The target was a DUF6883 domain-containing protein from Entotheonella.

Target sequence, possibly a single domain: MKLPEGEKAMIPEGKLRNYCLNESHPRGRNKARVFRRALGVTADNPQLLERLIRQSAVEGDAVVLRQDAYGIYYRVELEVEGLHQRERLRTLWIIRHDEEVPRLISAFIV

Starting nanobody, numbered sequentially along the chain: EVQLVESGGGLVQAGGSLRLSCVASGIDISDDIAAWYRQPPGNERDWVATIIGDRTKYADSVKGRFTVSRDNAKNTLYLQMNSLEPEDTATYYCWDVNNDIWGQGTLVTVSS

The two are predicted to dock like this:
Amino acid sequence: MKLPEGEKAMIPEGKLRNYCLNESHPRGRNKARVFRRALGVTADNPQLLERLIRQSAVEGDAVVLRQDAYGIYYRVELEVEGLHQRERLRTLWIIRHDEEVPRLISAFIV
Amino acid sequence: EVQLVESGGGLVQAGGSLRLSCVASGIDISDDIAAWYRQPPGNERDWVATIIGDRTKYADSVKGRFTVSRDNAKNTLYLQMNSLEPEDTATYYCWDVNNDIWGQGTLVTVSS
Repeated sequence: MKLPEGEKAMIPEGKLRNYCLNESHPRGRNKARVFRRALGVTADNPQLLERLIRQSAVEGDAVVLRQDAYGIYYRVELEVEGLHQRERLRTLWIIRHDEEVPRLISAFIV
Repeated sequence: EVQLVESGGGLVQAGGSLRLSCVASGIDISDDIAAWYRQPPGNERDWVATIIGDRTKYADSVKGRFTVSRDNAKNTLYLQMNSLEPEDTATYYCWDVNNDIWGQGTLVTVSS
């Protein structure tokens, strides 16, 4: 299926630069290093990753993972062309119960 | 390799307490969105509690009896379960939302 309202997807301020592409982040640093090695994307040049994340929100294959008091969680996967090989981009989203648009939780290459 | 391992389950009498642990390896789970779920015998997996940063939310059935917390130094998520009842009998799972991974579960049996 497709992510509901994916064309209106929201990427929280700082999510890319301070988490997904931050090679010094305690939780995300290994994922950020993979983005650099696989796609050539870093915190200095996040534009390709932002485009791919928005493409995943519209075109990627989505599944419902869980729901709780906060909202409904989705996993989306999209095949993308990397520097050396094709890669699989995984993005994770929440649609909060009181909202209609997906919010990005995380993104990484699998 | 990224994985979560739950522990601390066992047999306990009604009214008792247990502390479950969920230890992460391959990632740092501090400040992430994490949750506890449980699966009673013969039933579907039910939500128990979610922690986001320092904020917590609980299912109504456990509110006031269970407390979720984490220890960043040990890369561990905890579930303190007090005033246990037989209906709390289930396999308890932790879920790391940021990586979409589950642990193998730990069985809690509450006897009367």

All structures and effects described here were derived from computation, and none was measured experimentally.

## Variant 1: I52E

I52E, in CDR2, was predicted to improve binding greatly. The starting nanobody could not be placed reliably on the target, whereas this variant could. Its E52 lay against target Y70, hydrogen-bonded to it and formed a salt bridge with target R96. Isoleucine can form neither bond, so the carboxylate probably helped to fix the orientation. This variant became the incumbent.

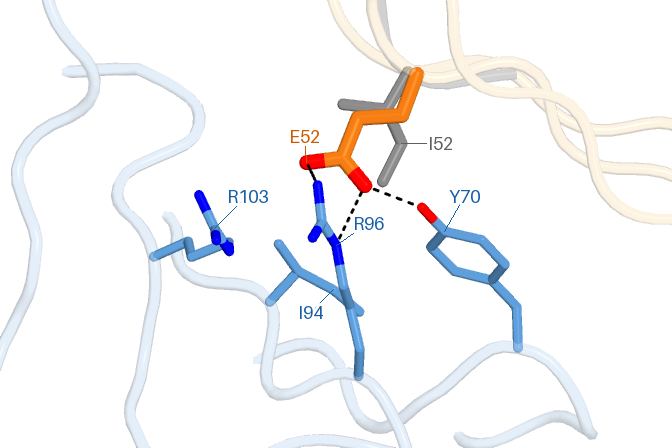
I52E near target Y70 and R96, with the old binder laid onto the new pose (old side chain gray, new orange, target residues blue). Here and below, any dashes link polar atoms that lie close in one sampled model; the text goes by what most predictions agree on, which may be fewer bonds.

## Variant 2: T50I

With T50I, also in CDR2, the design came out far behind in the prediction. T50 had rested against target Y70, but the variant had no dependable binding pose. The site may have preferred a small polar side chain. The edit was dropped.

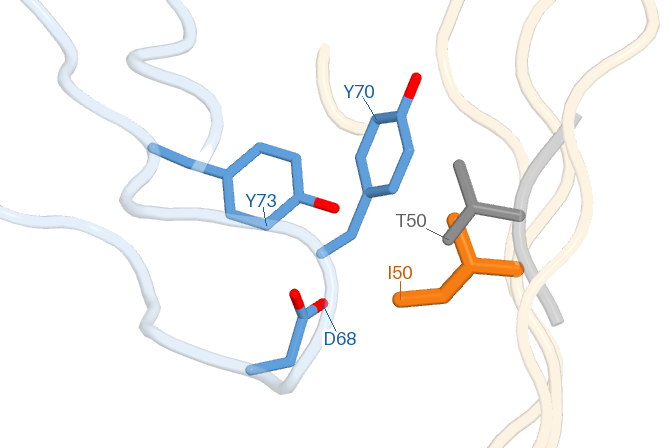
T50I beside target D68, Y70 and Y73.

## Variant 3: D100E

The CDR3 edit D100E reduced predicted binding. D100 had only grazed target L65, while the longer glutamate lay against it and formed a salt bridge with target R75. Elsewhere, however, binder I29 lost contact with target R27, and binder N98 lost its hydrogen bond to target Y19. These losses may have outweighed the local gain, and the incumbent stood.

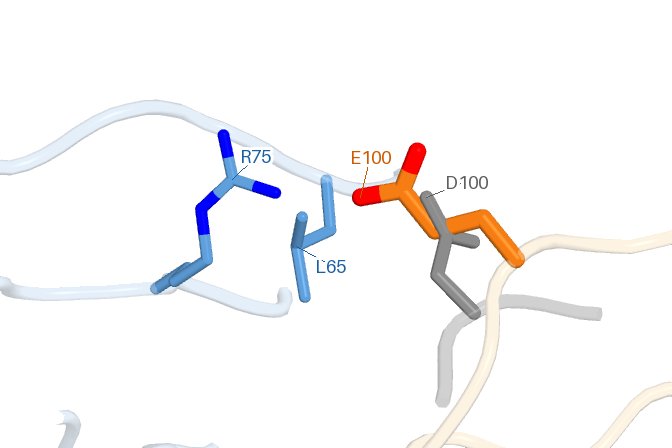
D100E beside target L65 and R75.

## Variant 4: W95Y

W95Y, in CDR3, was predicted to impair binding severely. The tryptophan had covered target R66 and Y73, whereas tyrosine reached only R66. In CDR1, polar contacts with target H25 and R27 shifted from D31 to D28. The larger indole ring was probably needed to span the two strand residues, and W95 was retained.

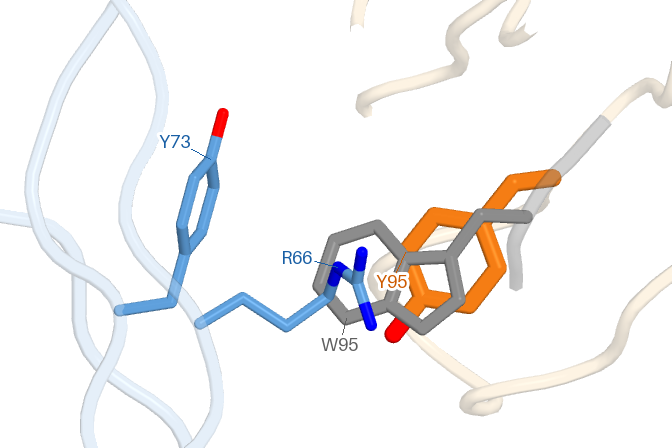
W95Y beside target R66 and Y73.

## Variant 5: N98P

Predicted binding was essentially unchanged by N98P in CDR3. Asparagine had hydrogen-bonded to target Y19 and S106 and touched L92 and F108. Proline, which has no polar side-chain group, instead leaned on target I105 and bonded to S106 through its backbone. Binder D31 lost its contacts, but binder K57, V97 and N99 gained new ones, which may have compensated. The edit was not adopted.

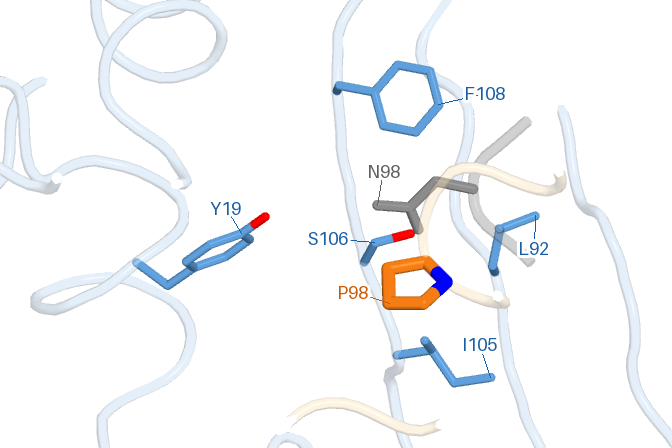
N98P among target Y19, L92, I105, S106 and F108.

## Variant 6: D31M

D31M, in CDR1, came out about level with the incumbent. The aspartate had touched target Y19, hydrogen-bonded to H25 and formed a salt bridge with R27. Methionine lay against the same residues without those bonds, suggesting that the charge was dispensable. The incumbent kept D31.

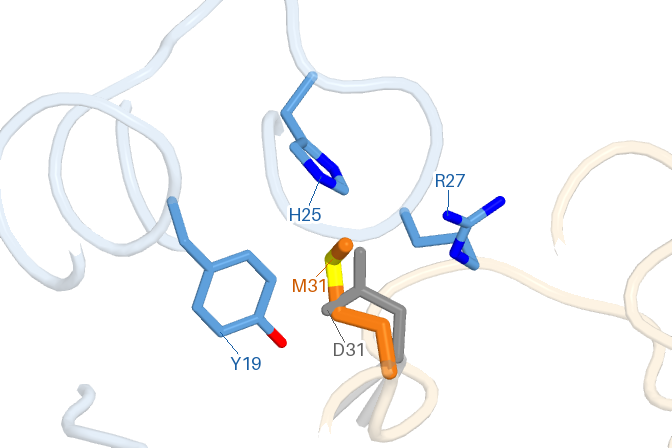
D31M beside target Y19, H25 and R27.

## Variant 7: D31L

D31L likewise left predicted binding about the same. Unlike aspartate or methionine, leucine made no persistent contact with target Y19, H25, R27 or any other target residue. Position 31 therefore appeared to contribute little, however favorable its original bonds had looked. This edit was also set aside.

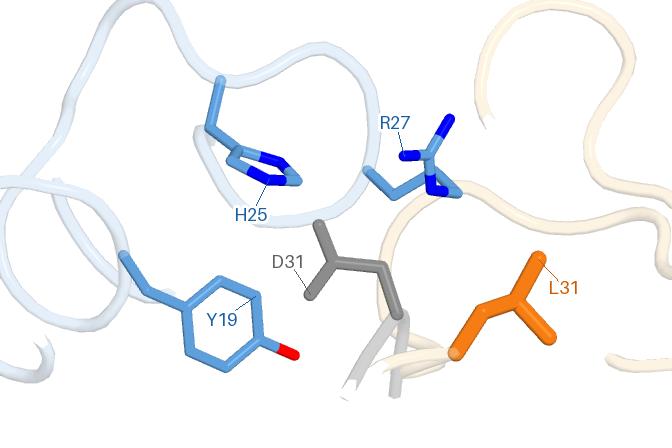
D31L with target Y19, H25 and R27.

## Variant 8: D28G

The CDR1 edit D28G came out behind in the prediction. D28 had lain against target R27 and made a backbone hydrogen bond to target K31, while glycine merely brushed R27. Binder I29 and framework Y37 also lost contact with target R27 and R66, respectively. Removing the side chain may have loosened the loop as well as taking a negative charge from a basic patch. D28 was kept.

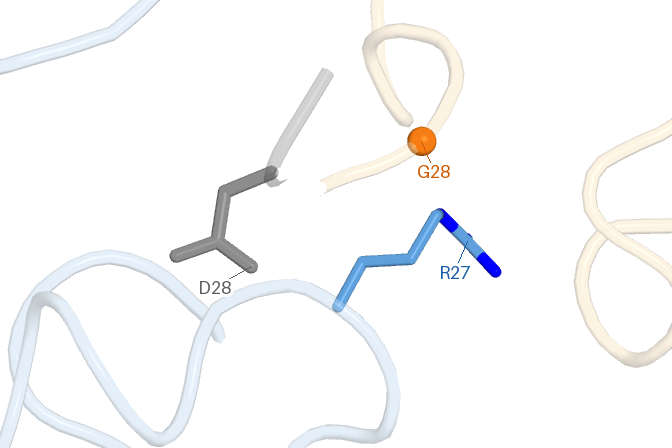
D28G near target R27, with the old binder laid onto the new pose.

## Variant 9: V97K

V97K, in CDR3, sharply reduced predicted binding. Valine had sat against target I105, and with lysine no reliable complex was obtained. A long, charged side chain was probably a poor match for this hydrophobic strand surface. The edit was discarded.

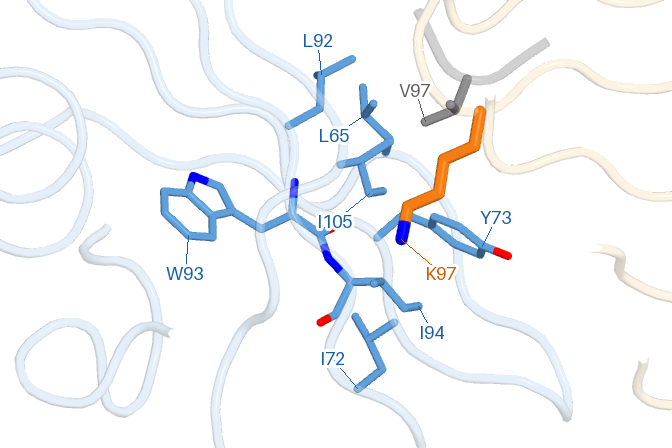
V97K, laid onto the earlier design's pose, near target Y73, L92, I94 and I105.

## Variant 10: T56I and D100E

Together, T56I in CDR2 and D100E in CDR3 were predicted to improve binding. Position 56 had no lasting target contact with either side chain. Where D100 had only skimmed target L65, E100 lay against L65 and L92 and formed salt bridges with R75 and R90. Binder V97 gained contact with target Y73, and binder N98 with I105 and S106, although CDR1 lost some contacts.

Because D100E alone had been unfavorable, the gain could not be assigned simply to the glutamate. T56I may have acted indirectly, but it was never tested alone. Both edits entered the new incumbent.

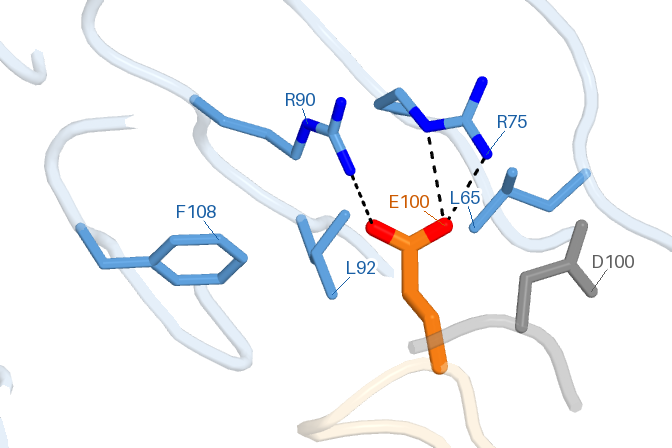
D100E among target L65, R75, R90 and L92.

## Variant 11: E52R

Reversing the CDR2 charge with E52R put the design far behind in the prediction. Glutamate had bonded to target Y70 and R96, whereas arginine left the nanobody without a credible pose. Repulsion from R96 was a likely cause. Since isoleucine had also given no reliable pose, the acidic group itself seemed important, and E52 stayed.

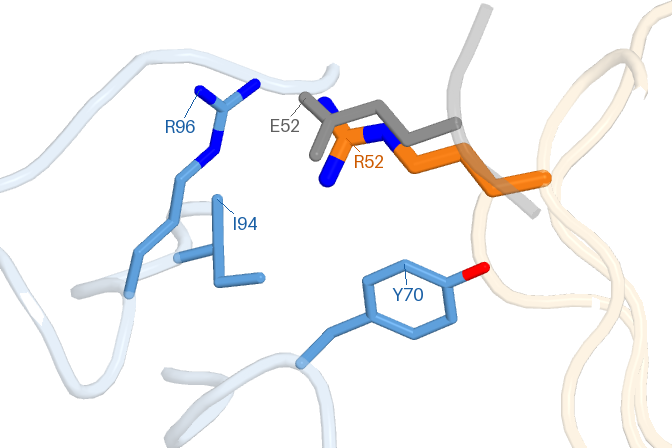
E52R near target Y70, I94 and R96.

## Variant 12: T50V

T50V, in CDR2, strongly reduced predicted binding. Valine still touched target Y70, as threonine had, but binder R55 lost its hydrogen bond to Y70 and binder N98 lost contacts with target I105 and S106. A new contact between binder I33 and target Y73 did not compensate. Valine is close to threonine in size, so this result and T50I pointed to the missing hydroxyl more than to bulk, although T50 showed no hydrogen bond to the target. Threonine was retained.

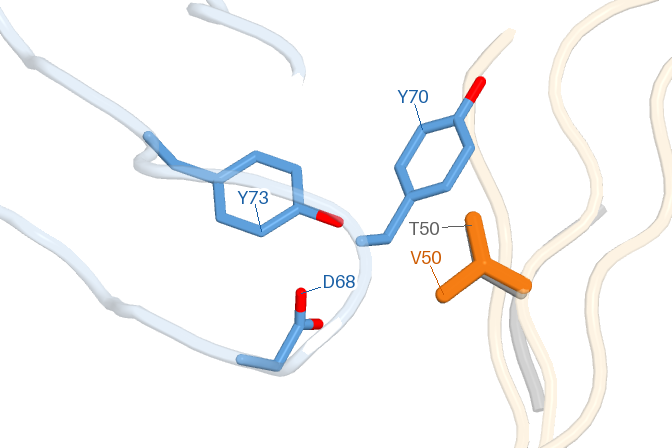
T50V beside target D68, Y70 and Y73.

## Variant 13: A34L

A34L, in CDR1, came out ahead in the prediction. Neither alanine nor leucine made sustained contact with the target, and the only gain was that binder D31 again touched target Y19. The contacts did not readily explain the improvement, though leucine may have supported the loop from within the nanobody. This variant became the incumbent.

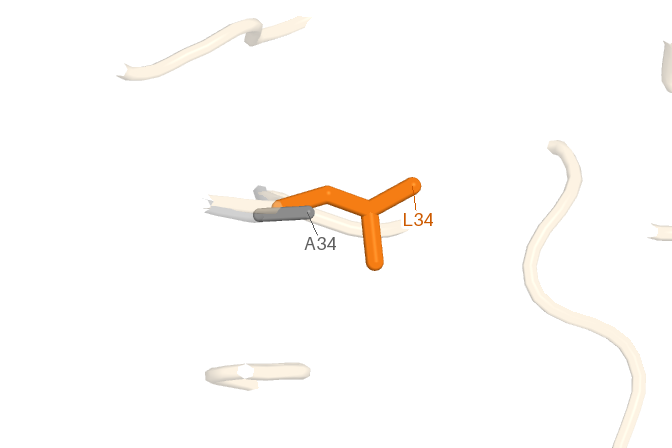
A34L, with no target residue close enough to be drawn.

## Variant 14: T50I and E100D

The combination of T50I in CDR2 and E100D in CDR3 was predicted to impair binding. Isoleucine kept threonine's contact with target Y70, this time in a defined pose. The shorter aspartate gave up glutamate's salt bridges to target R75 and R90 and its contact with L92, only skirting L65. That loss was a plausible cost, but T50I had already been unfavorable alone, so the effects could not be separated. Neither edit was kept.

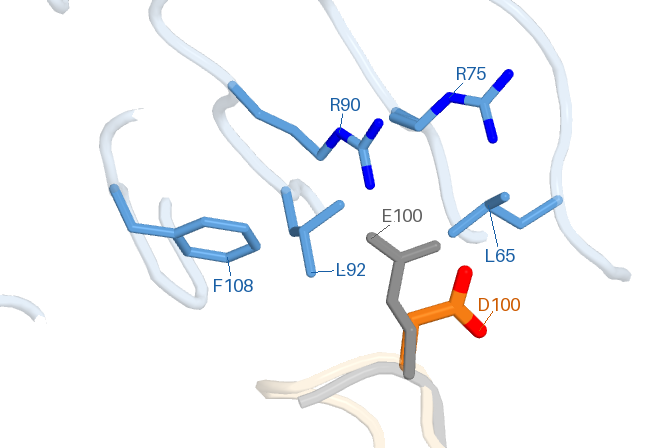
E100D among target L65, R75, R90 and L92.

## Variant 15: I33L

With I33L in CDR1, predicted binding was effectively unchanged. Leucine preserved isoleucine's contacts with target I94 and I105 and added Y73, while hydrogen bonds from binder R55 to target Y70 and from binder N98 to target S106 gave way to simple contact. The hydrophobic patch apparently accepted either isomer, and I33 remained.

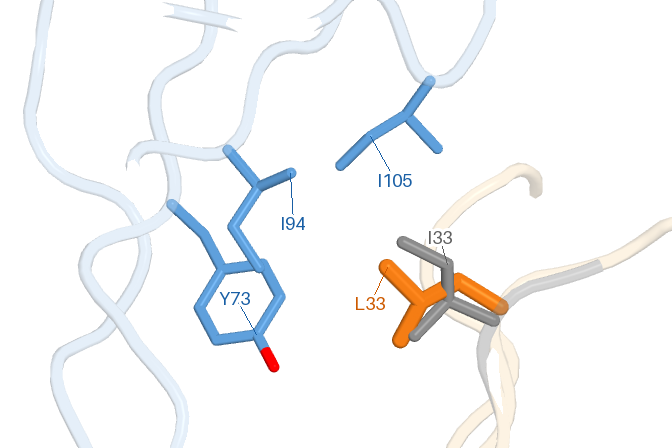
I33L beside target Y73, I94 and I105.

## Variant 16: V97Y

V97Y, in CDR3, reduced predicted binding. Valine had touched target Y73 and I105. Tyrosine kept Y73 but left I105, reaching target R66 and hydrogen-bonding to D68. Binder W47 and T50 also gained bonds to D68, while framework Y37 lost its hold on that residue and W47 lost contact with target Y70. Taken with V97K, this suggested that the site suited a compact hydrophobic residue, and valine was kept.

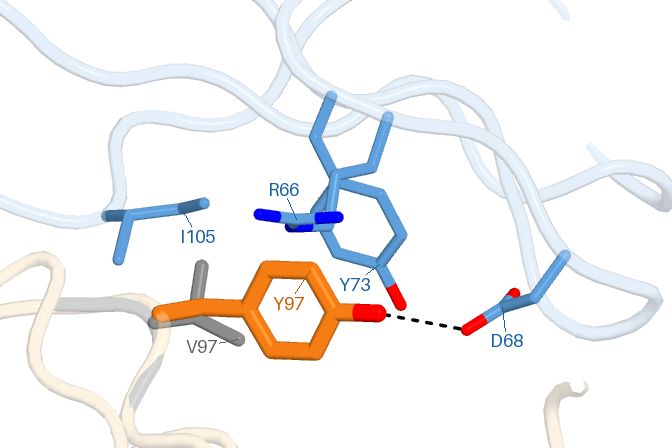
V97Y among target R66, D68, Y73 and I105.

## Variant 17: I27L

The CDR1 edit I27L made no appreciable difference to predicted binding. Isoleucine had made only glancing contact with target R27 and G28, and leucine only with R27. A conservative exchange at the rim probably had little to disturb, and the incumbent stood.

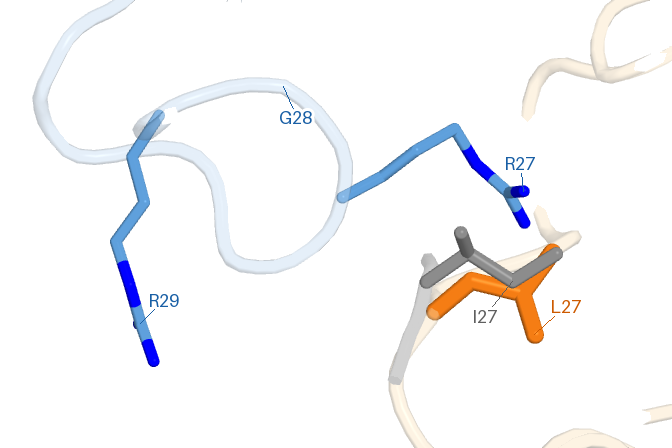
I27L near target R27, G28 and R29.

## Variant 18: D28S and N98D

D28S in CDR1 and N98D in CDR3 together came out behind in the prediction. Serine still touched target R27 but lost aspartate's hydrogen bond to H25. D98 kept contact with target I105 and the backbone bond to S106, but lost asparagine's bonds to Y19 and the I105 backbone, perhaps because aspartate lacks the amide donor. Binder Y37 also lay less closely against target D68. Either edit could have been responsible, and both were dropped.

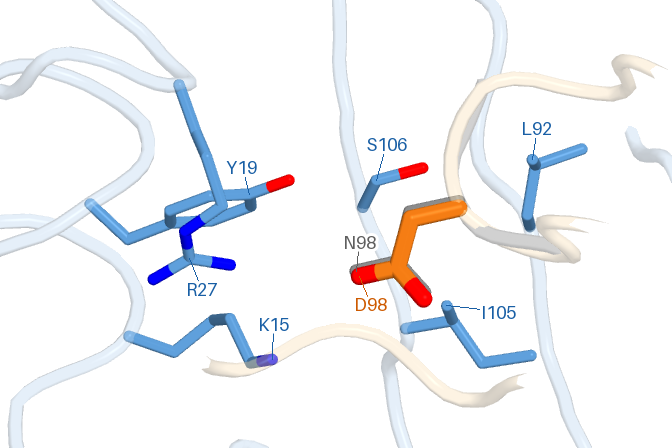
N98D among target Y19, L92, I105 and S106.

## Variant 19: D32I

D32I, in CDR1, was predicted to impair binding markedly. Aspartate had hydrogen-bonded to target Y19, whereas isoleucine could not and scarcely reached it. The size of the loss suggested that this bond, or the loop shape supported by aspartate, was important. D32 was retained.

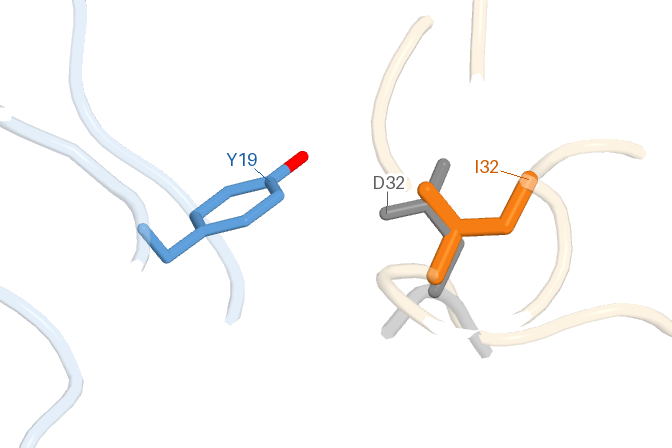
D32I beside target Y19.

## The final design and the target's preferences

The best design was variant 13, which carried A34L, I52E, T56I and D100E. It had a confidently modelled interface and came out far ahead of the starting nanobody in the prediction.

Final sequence: EVQLVESGGGLVQAGGSLRLSCVASGIDISDDILAWYRQPPGNERDWVATIEGDRIKYADSVKGRFTVSRDNAKNTLYLQMNSLEPEDTATYYCWDVNNEIWGQGTLVTVSS

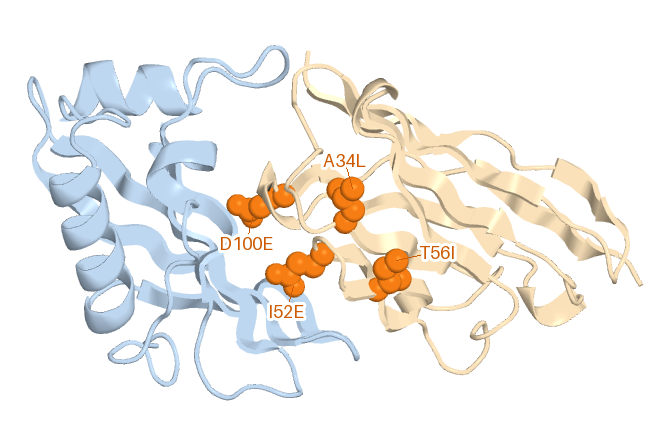
The final complex, with the target pale blue, the binder pale orange and side chains that differ from the start as orange spheres.

The predictions favored a hydrophobic core surrounded by well-placed polar groups. In the core, the target's strands suited a broad aromatic at binder position 95, over R66 and Y73, a compact hydrophobic residue at 97, against Y73 and I105, and isoleucine or leucine at 33, against I94 and I105. Framework Y37, W47 and W102 also met the target between R66 and Y70, but were not varied.

Around this core, the predictions favored glutamate at binder position 52 for target Y70 and R96, threonine at 50 beside Y70, aspartate at 32 for Y19, and aspartate at 28 near H25 and R27. Glutamate at 100 reached target R75 and R90, but came out ahead only when introduced with T56I. Leucine at 34 helped without touching the target. Binder positions 27 and 31 tolerated the replacements tried, and 98 accepted proline.

The predictions argued against isoleucine or arginine at binder position 52, valine or isoleucine at 50, tyrosine at 95, lysine or tyrosine at 97, isoleucine at 32 and glycine at 28.